The binder, an antibody Fv, covers a patch of short helices, loops and strand residues on a PTS EIIB type-1 domain-containing protein from Sanguibacter. Acidic side chains lie there beside nonpolar ones and exposed backbone.

Target: MGVDESVSVSEDAGVGVGESEGVTSIAAAVEVLSAVGGAANVVRLTRCWSRLRFVLADPACADLEILGRLRTVAVVVFQGGELQVALSQGLVEVFEALRLQLTSSAGD

Starting design: VH: EVQLVESGGGLVQPKGSLKLSCAASGFTFSLKSMNWVRQAPGKGLEWVARIDPELFGGVTYYADSVKDRFTISRDDSQSMLYLQMNNLKTEDTAMYYCVRNPHKYWGQGTSVTVSS VL: DIQMTQSPASLSASVGETVTITCRASGNVRGLLAWFQQKQGKSPQLLVYNANILADGVPSRFSGSGSGTQYSLKINSLQPEDFGSYYCQHRRGLPYTFGGGTKLEIK

Computed backbone of the complex, before any changes:
Amino acid sequence: MGVDESVSVSEDAGVGVGESEGVTSIAAAVEVLSAVGGAANVVRLTRCWSRLRFVLADPACADLEILGRLRTVAVVVFQGGELQVALSQGLVEVFEALRLQLTSSAGD
Amino acid sequence: EVQLVESGGGLVQPKGSLKLSCAASGFTFSLKSMNWVRQAPGKGLEWVARIDPELFGGVTYYADSVKDRFTISRDDSQSMLYLQMNNLKTEDTAMYYCVRNPHKYWGQGTSVTVSS
Amino acid sequence: DIQMTQSPASLSASVGETVTITCRASGNVRGLLAWFQQKQGKSPQLLVYNANILADGVPSRFSGSGSGTQYSLKINSLQPEDFGSYYCQHRRGLPYTFGGGTKLEIK
């Protein structure tokens, strides 16, 4: 049945409700996006291995302290004009959640 | 609690020098880009200079109005931000604010008056 | 360099009114635009960043909007504590430039 889809209201009510990996990846993406200065600050997002690779409009608007403290973030590096964020796990899921948020914000 | 406390302002004659300080606490200073922003009496806000954290190469940036006269620097071990101001002009008269990127946290300012 | 043209320079309004302040950028700032409130004798305080995101603790009667080169700050149901000066600032690289300010006074 289509009931396996969680109702969006219940997602707001409980972290980890039902499919905790999906909620965790969305939550991680929200936190990472806020810490890099929001969707408007992201010029380009790519990935490789375990790293998210951000080209930012202004790297100084990223909050490196908050970013480095996020549970899902293992390492933060700035090199080659990119802010690179190594995730401890769930790279693909977090990357896709970020990409959806970036597409939504840009289209609005 | 994030705190930024400026000091070192005062009255100085044209072509004189002054060094401003900003003591920072309540956050990891070495990870933040730091700025000076000024406001002339009765006027608007003007960004003056930025210094990046070492992770971003420690690069300094200046508004055209202060290039070659002002030097921004930092001491991460003391959590201090500095602005060395040389060859001061009357148009440098302003309240000077220490500001942490992304410009959410502002000090209360230190006043600089450049007057004969 | 991107210049910010803010209007109006001053505005008189009564408690309970709705006001709108605008900023025009001389180039596309990609929504990297902030609004600040400055009360007499105090430091500026961040109200809005990224064009439309309220800073923590800012009342919901404040809202930002706009894209590209045109941006607005709207204040619904003005309260006595809202009087003061307002500035926009772009953050699409350096220099960070501010609008000329809007002084909001009680009528």
């Amino acid at each position: 049945m289509g009931v396996d889809e969680s109702v969006s209201v219940s997602e707001d009510a409980g972290v980890g409700v039902g499919e905790s990996e999906g909620v965790t990846s969305i939550a991680a993406a929200v936190e990472v996006l806020s810490a890099v200065g929001g969707a408007a600050n992201v010029v380009r997002l790519t990935r490789c291995w375990s790293r998210l690779r951000f080209v930012l409009a202004d790297p100084a608007c990223a909050d490196l302290e908050i970013l480095g403290r996020l549970r899902t973030v293992a390492v933060v590096v700035f090199q080659g004009g990119e802010l690179q964020v190594a995730l401890s796990q769930g790279l693909v899921e977090v990357f896709e959640a970020l990409r959806l948020q970036l597409t939504s914000s840009a289209g609005d | 609690e994030v705190q930024l406390v400026e000091s070192g302002g005062g009255l100085v004659q044209p072509k004189g020098s002054l060094k401003l300080s900003c003591a920072a606490s309540g956050f990891t200073f070495s990870l933040k880009s730091m700025n000076w922003v000024r406001q002339a009496p009765g006027k608007g806000l003007e960004w003056v200079a930025r210094i990046d954290p070492e992770l971003f190469g420690g690069v300094t940036y200046y508004a055209d109005s202060v290039k070659d006269r002002f030097t921004i620097s930092r001491d991460d071990s003391q959590s201090m931000l500095y602005l060395q101001m040389n060859n001061l002009k009357t148009e440098d008269t302003a309240m000077y604010y220490c500001v942490r990127n992304p410009h959410k946290y502002w000090g209360q300012g230190t006043s600089v008056t450049v007057s004969s | 360099d991107i210049q910010m043209t803010q209007s109006p320079a001053s505005l008189s309004a009564s408690v309970g009114e709705t006001v709108t302040i605008t900023c025009r950028a001389s180039g596309n700032v990609r929504g990297l635009l902030a609004w600040f409130q400055q009360k007499q004798g105090k430091s500026p305080q961040l109200l809005v960043y990224n064009a439309n995101i309220l800073a923590d603790g800012v009342p919901s009667r404040f809202s930002g909007s706009g894209s590209g080169t045109q941006y607005s700050l709207k204040i619904n149901s003005l309260q006595p504590e809202d009087f003061g000066s307002y500035y926009c600032q772009h953050r699409r690289g350096l220099p960070y430039t501010f609008g000329g300010g809007t002084k909001l006074e009680i009528k």

All structures and binding effects here are computed, with none measured by experiment. Numbering is sequential along each chain. Each trial alters the reference, the best design so far, which at first is the starting design.

## Trial 1

Q: What happens when heavy-chain Arg50 goes to Lys, Leu55 to Ile and Pro102 to Arg?

A: The result is a large predicted loss. In the reference, CDR-H2 Arg50 forms a salt bridge with target Asp58, while Leu55 meets target Leu64 and CDR-H3 Pro102 meets target Cys61. The variant cannot be placed reliably, and no single substitution can be blamed.

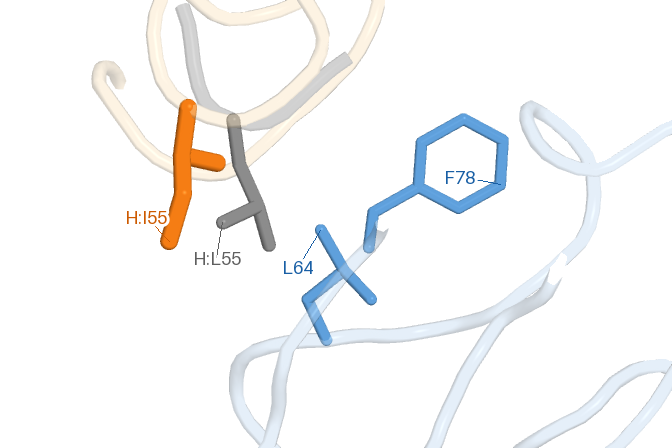
Heavy-chain Leu55 to Ile is overlaid near target Leu64 and Phe78, with the old side chain gray, the new orange and the target blue. Dashes in these pictures mark polar contacts in a single prediction; only those that persist from model to model count as bonds in the text.

## Trial 2

Q: How do heavy-chain Arg50 to Asn and Leu55 to Asp fare with light-chain Asn50 to Tyr?

A: Predicted affinity decreases sharply, leaving the binding geometry uncertain. The heavy-chain substitutions remove a positive charge beside target Asp58 and put a negative one by nonpolar Leu64. In CDR-L2, tyrosine may also disrupt Asn50's hydrogen bond to the target's Gly37 backbone.

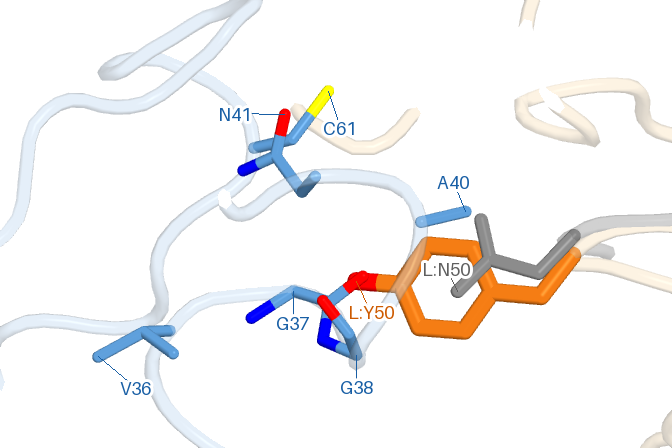
Light-chain Asn50 to Tyr is overlaid near target Gly37 and Ala40.

## Trial 3

Q: What about heavy-chain Lys32 to Gln, Ser33 to Lys and Asn101 to Ser, plus light-chain Tyr96 to Asp?

A: This is a far poorer predicted binder, with no dependable placement. Neutral glutamine cannot keep Lys32's salt bridges to target Asp63 and Glu65. Aspartate may also repel target Asp58, to which Tyr96 hydrogen-bonds.

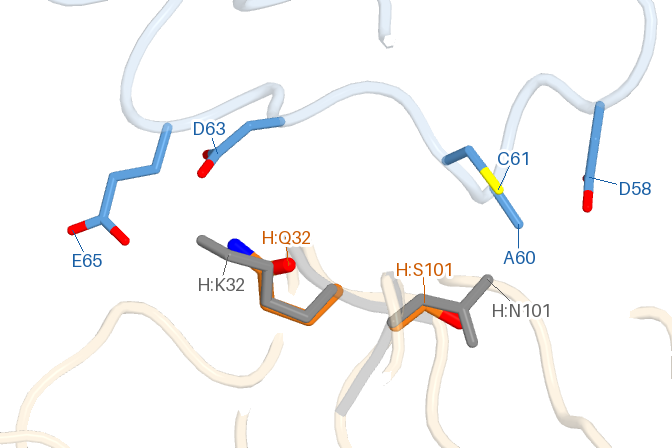
Heavy-chain Asn101 to Ser and Lys32 to Gln are overlaid near target Ala60, Asp63 and Glu65.

## Trial 4

Q: What follows from heavy-chain Phe27 to Ile, Ser33 to Ile and Phe56 to Thr?

A: The predicted effect is strongly negative. Phe56, in CDR-H2, rests against target Pro59, Leu64 and Phe78, a nonpolar patch that small, polar threonine probably covers poorly. Without a trustworthy model of the complex, the CDR-H1 substitutions remain suspects too.

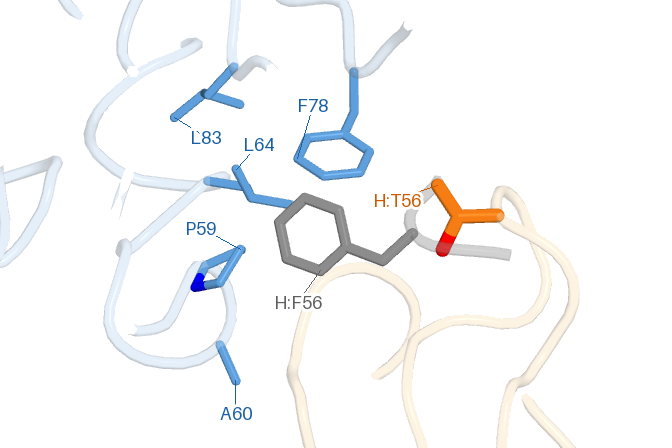
Heavy-chain Phe56 to Thr is overlaid near target Pro59, Leu64 and Phe78.

## Trial 5

Q: What does heavy-chain Lys32 to Arg do alone in CDR-H1?

A: It brings a predicted gain and is carried forward. Lysine pairs with target Asp63 and Glu65, whereas arginine pairs only with Asp63 but also lies against it. Its broad, flat charged group may fit that aspartate better.

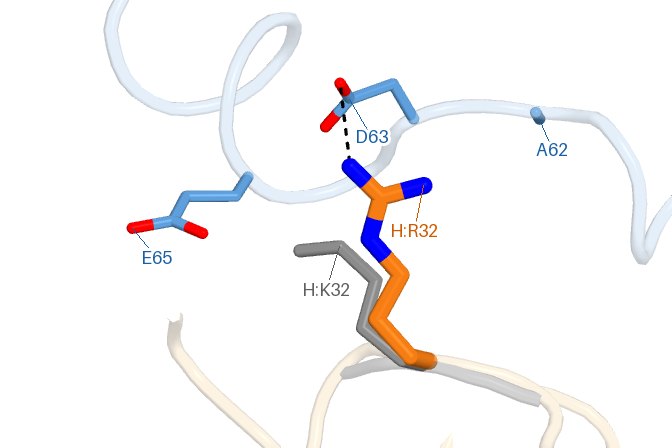
Heavy-chain Lys32 to Arg is shown with target Asp63 and Glu65.

## Trial 6

Q: How do heavy-chain Leu55 to Phe and Phe56 to Leu combine with light-chain Gly31 to Lys?

A: Predicted affinity increases, and all three enter the reference. Phe55 reaches beyond target Leu64 to Val76, Val77, Phe78 and Leu83, while Leu56 keeps target Pro59 and Phe78. Lys31 only grazes the target. Wider nonpolar coverage is a plausible cause, though it is not isolated.

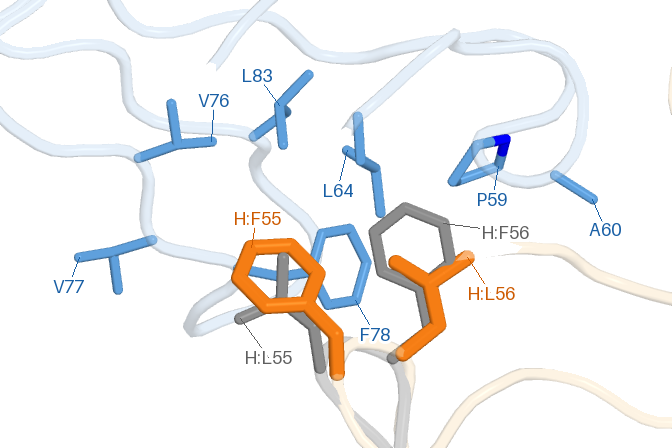
Heavy-chain Leu55 to Phe and Phe56 to Leu appear with target Pro59, Leu64, Val76 and Phe78.

## Trial 7

Q: What is the effect of heavy-chain Arg32 to Tyr?

A: Predicted affinity is about unchanged, so Arg32 stays. Tyrosine hydrogen-bonds to target Asp63 and lies against it and Glu65. Meanwhile, heavy-chain Arg100 takes over the salt bridge to Asp63, and heavy-chain Asn101 bonds to the target's Ala60 backbone, which may compensate for the lost charge.

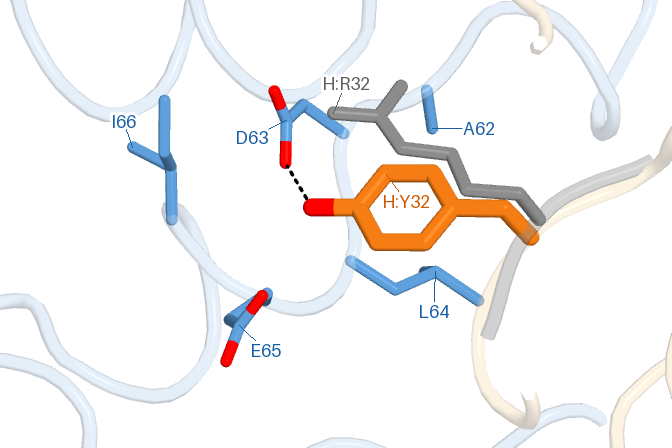
Heavy-chain Arg32 to Tyr is shown with target Asp63 and Glu65.

## Trial 8

Q: What if heavy-chain Leu31 to Gly, Arg32 to Tyr and Arg50 to Phe accompany light-chain Leu32 to Arg?

A: The variant is predicted to bind much more weakly, in no clear orientation. It gives up the leucine against target Glu65, the charge paired with Asp58 and the leucine against Ala40 and Asn41. Since Tyr32 alone is tolerated, these losses are likelier causes.

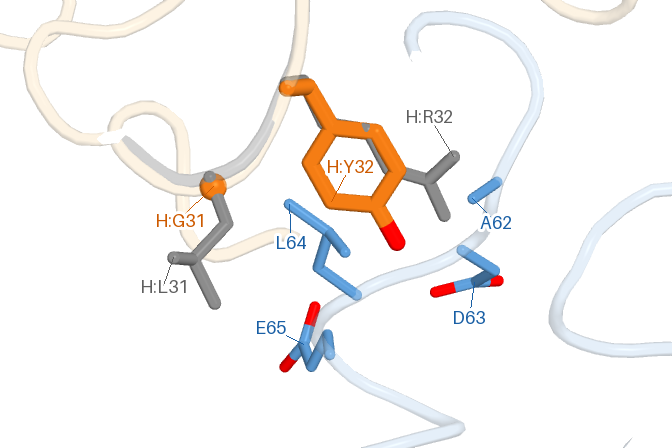
Heavy-chain Arg32 to Tyr and Leu31 to Gly are overlaid near target Asp63 and Glu65.

## Trial 9

Q: What comes of heavy-chain Thr28 to Val and Asp52 to Gln, with light-chain Arg30 to Phe and Leu32 to Glu?

A: A large predicted loss follows, and no reliable complex emerges. Valine lacks the hydroxyl that Thr28 offers target Glu65. In CDR-L1, phenylalanine cannot reproduce arginine's hydrogen bonding to the target backbone at Ala40 and Val42, and glutamate may be unwelcome near an acidic surface.

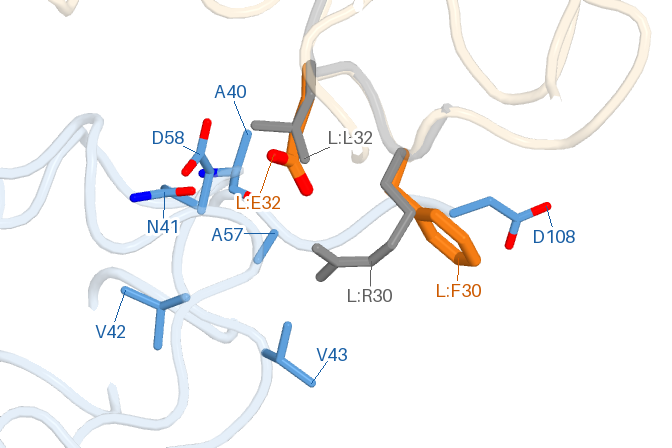
Light-chain Leu32 to Glu and Arg30 to Phe are overlaid near target Ala40, Asn41 and Val42.

## Trial 10

Q: How do heavy-chain Phe55 to Met, Asn101 to His and His103 to Phe fare with light-chain Tyr96 to Gln?

A: The variant is predicted to bind more tightly and becomes the reference. In CDR-H3, His101 keeps contact with target Ala60, adds Cys61 and hydrogen-bonds to Asp58. Gln96, in CDR-L3, preserves tyrosine's hydrogen bond to that aspartate.

Met55 retains only target Leu64, Phe103 makes no lasting contact, and some neighbouring packing is lost, although heavy-chain Leu56 now reaches target Ala60. His101 may outweigh the losses, but the credit belongs to the set.

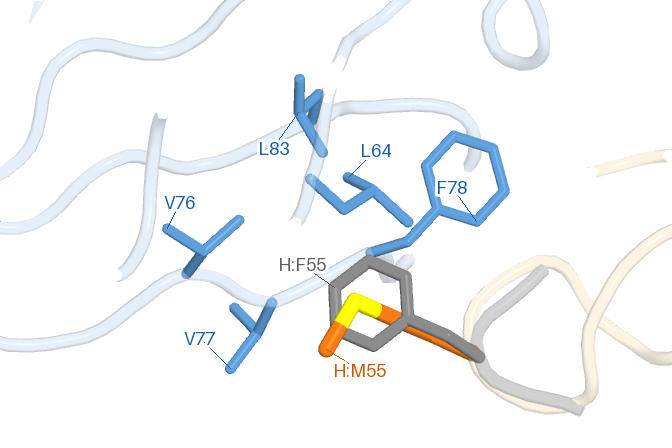
Heavy-chain Phe55 to Met is shown with target Leu64, Val76 and Phe78.

## Trial 11

Q: What about heavy-chain Leu31 to Thr and Leu56 to Phe, plus light-chain Asn50 to Lys?

A: Predicted affinity decreases steeply, and the variant's placement is unresolved. Threonine may cover target Leu64 and Glu65 less well than leucine, and lysine may be too long for Asn50's bond to target Gly37. Phe56 occurs in earlier references, making it a less obvious culprit.

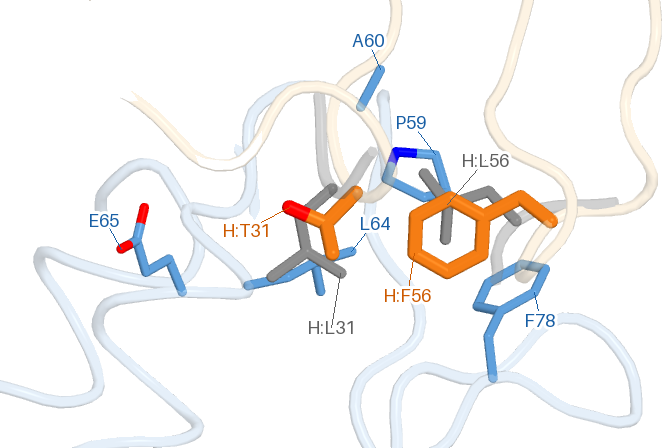
Heavy-chain Leu56 to Phe and Leu31 to Thr are overlaid near target Leu64, Glu65 and Phe78.

## Trial 12

Q: What results from heavy-chain Thr28 to Ile, Leu31 to Phe and Leu56 to Phe, with light-chain Leu32 to Phe?

A: It is a poorer predicted binder, despite broader contact. Phe56 adds target Leu64, Phe32 adds target Asn41, Ala57 and Cys61, and light-chain Lys31 gains a salt bridge to target Asp108. Ile28 keeps the backbone hydrogen bond to target Glu65 but loses the side-chain one. That may matter, though the contacts do not fully explain the result.

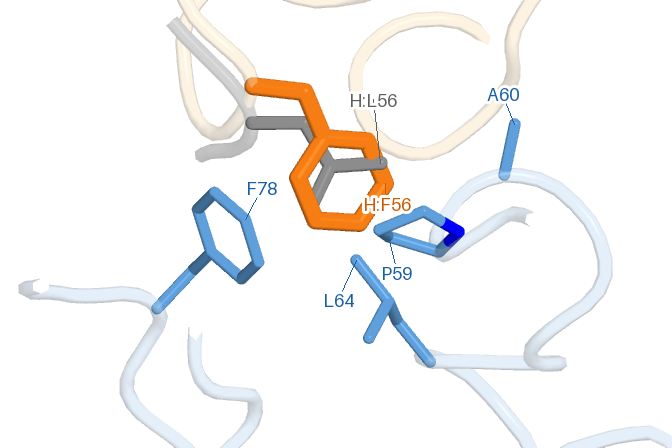
Heavy-chain Leu56 to Phe appears with target Pro59, Ala60, Leu64 and Phe78.

## Trial 13

Q: What do heavy-chain Thr28 to Phe, Arg32 to Lys, Ser33 to Trp and Leu56 to Lys do together?

A: Their predicted effect is strongly negative. Phe28 loses the hydrogen bonds to target Glu65, Lys32 reverses an earlier predicted gain, and Lys56 puts charge against nonpolar target Pro59 and Phe78. Trp33 spreads over that same patch, apparently without making up the difference.

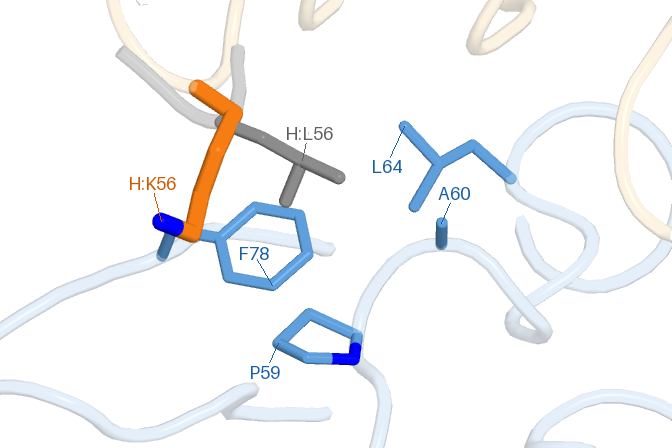
Heavy-chain Leu56 to Lys is shown with target Pro59 and Phe78.

## Trial 14

Q: What happens with heavy-chain Arg32 to Tyr, Asp52 to Glu and His101 to Asn?

A: The variant is predicted to bind far more weakly. The binder shifts and none of the new residues holds a stable contact, so Arg32's link to target Asp63 and His101's to Asp58 disappear. Tyr32 and Asn101 coexist in trial 7, suggesting that Glu52 or the changed surroundings matter.

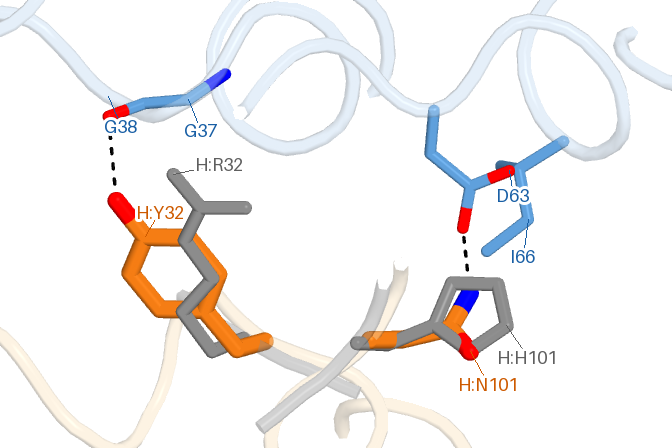
Heavy-chain His101 to Asn and Arg32 to Tyr appear near target Gly37, Asp63 and Ile66, with the reference overlaid on the variant.

## Trial 15

Q: What does heavy-chain Leu31 to Val do alone?

A: It gives a predicted loss. Leucine reaches from CDR-H1 to target Leu64 and Glu65, whereas valine only brushes Glu65. The shorter side chain probably lacks the necessary reach.

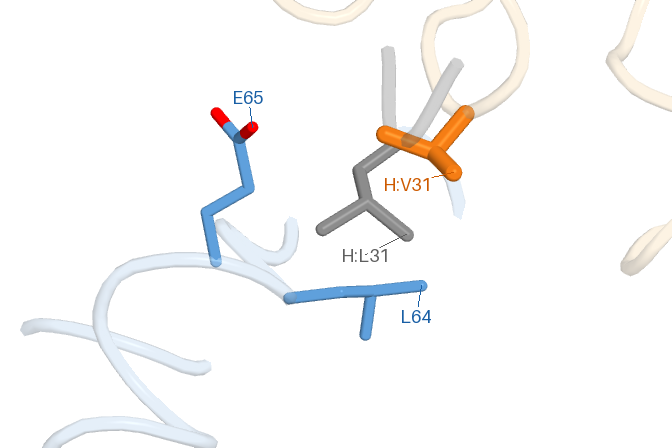
Heavy-chain Leu31 to Val is shown with target Leu64 and Glu65.

## The resulting design

The best design comes from trial 10 and is a far better predicted binder than the start, with a confidently modelled interface. It carries heavy-chain Lys32 to Arg, Leu55 to Met, Phe56 to Leu, Asn101 to His and His103 to Phe, plus light-chain Gly31 to Lys and Tyr96 to Gln.

Final design: VH: EVQLVESGGGLVQPKGSLKLSCAASGFTFSLRSMNWVRQAPGKGLEWVARIDPEMLGGVTYYADSVKDRFTISRDDSQSMLYLQMNNLKTEDTAMYYCVRHPFKYWGQGTSVTVSS VL: DIQMTQSPASLSASVGETVTITCRASGNVRKLLAWFQQKQGKSPQLLVYNANILADGVPSRFSGSGSGTQYSLKINSLQPEDFGSYYCQHRRGLPQTFGGGTKLEIK

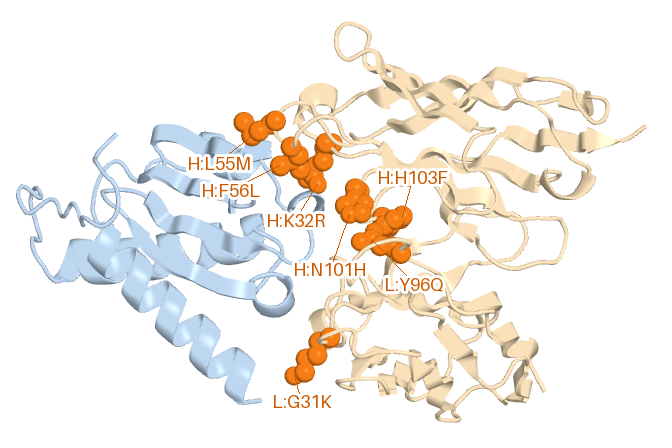
The final complex shows the target in pale blue and the binder in pale orange, with side chains that differ from the start as orange spheres.

## What this target wants

The predictions favor charged or hydrogen-bonding partners for the target's acids: heavy-chain Arg50 and His101 with light-chain Gln96 for Asp58, heavy-chain Arg32 for Asp63, and heavy-chain Thr28 for Glu65. At heavy-chain position 32, arginine is preferred to lysine, and tyrosine does about as well as arginine when tried alone.

They also favor nonpolar side chains at heavy-chain positions 31, 55 and 56, covering target Pro59, Leu64 and Phe78. Heavy-chain Pro102 meets target Cys61, while light-chain Leu32 and Asn50 cover target Ala40, with Asn50 also bonding to the Gly37 backbone.

The predictions argue against shortening heavy-chain Leu31. Less certainly, since those substitutions come in groups, they disfavor stripping the acids of their partners, putting charge on the nonpolar patch, and trading hydrogen bonds for bulk.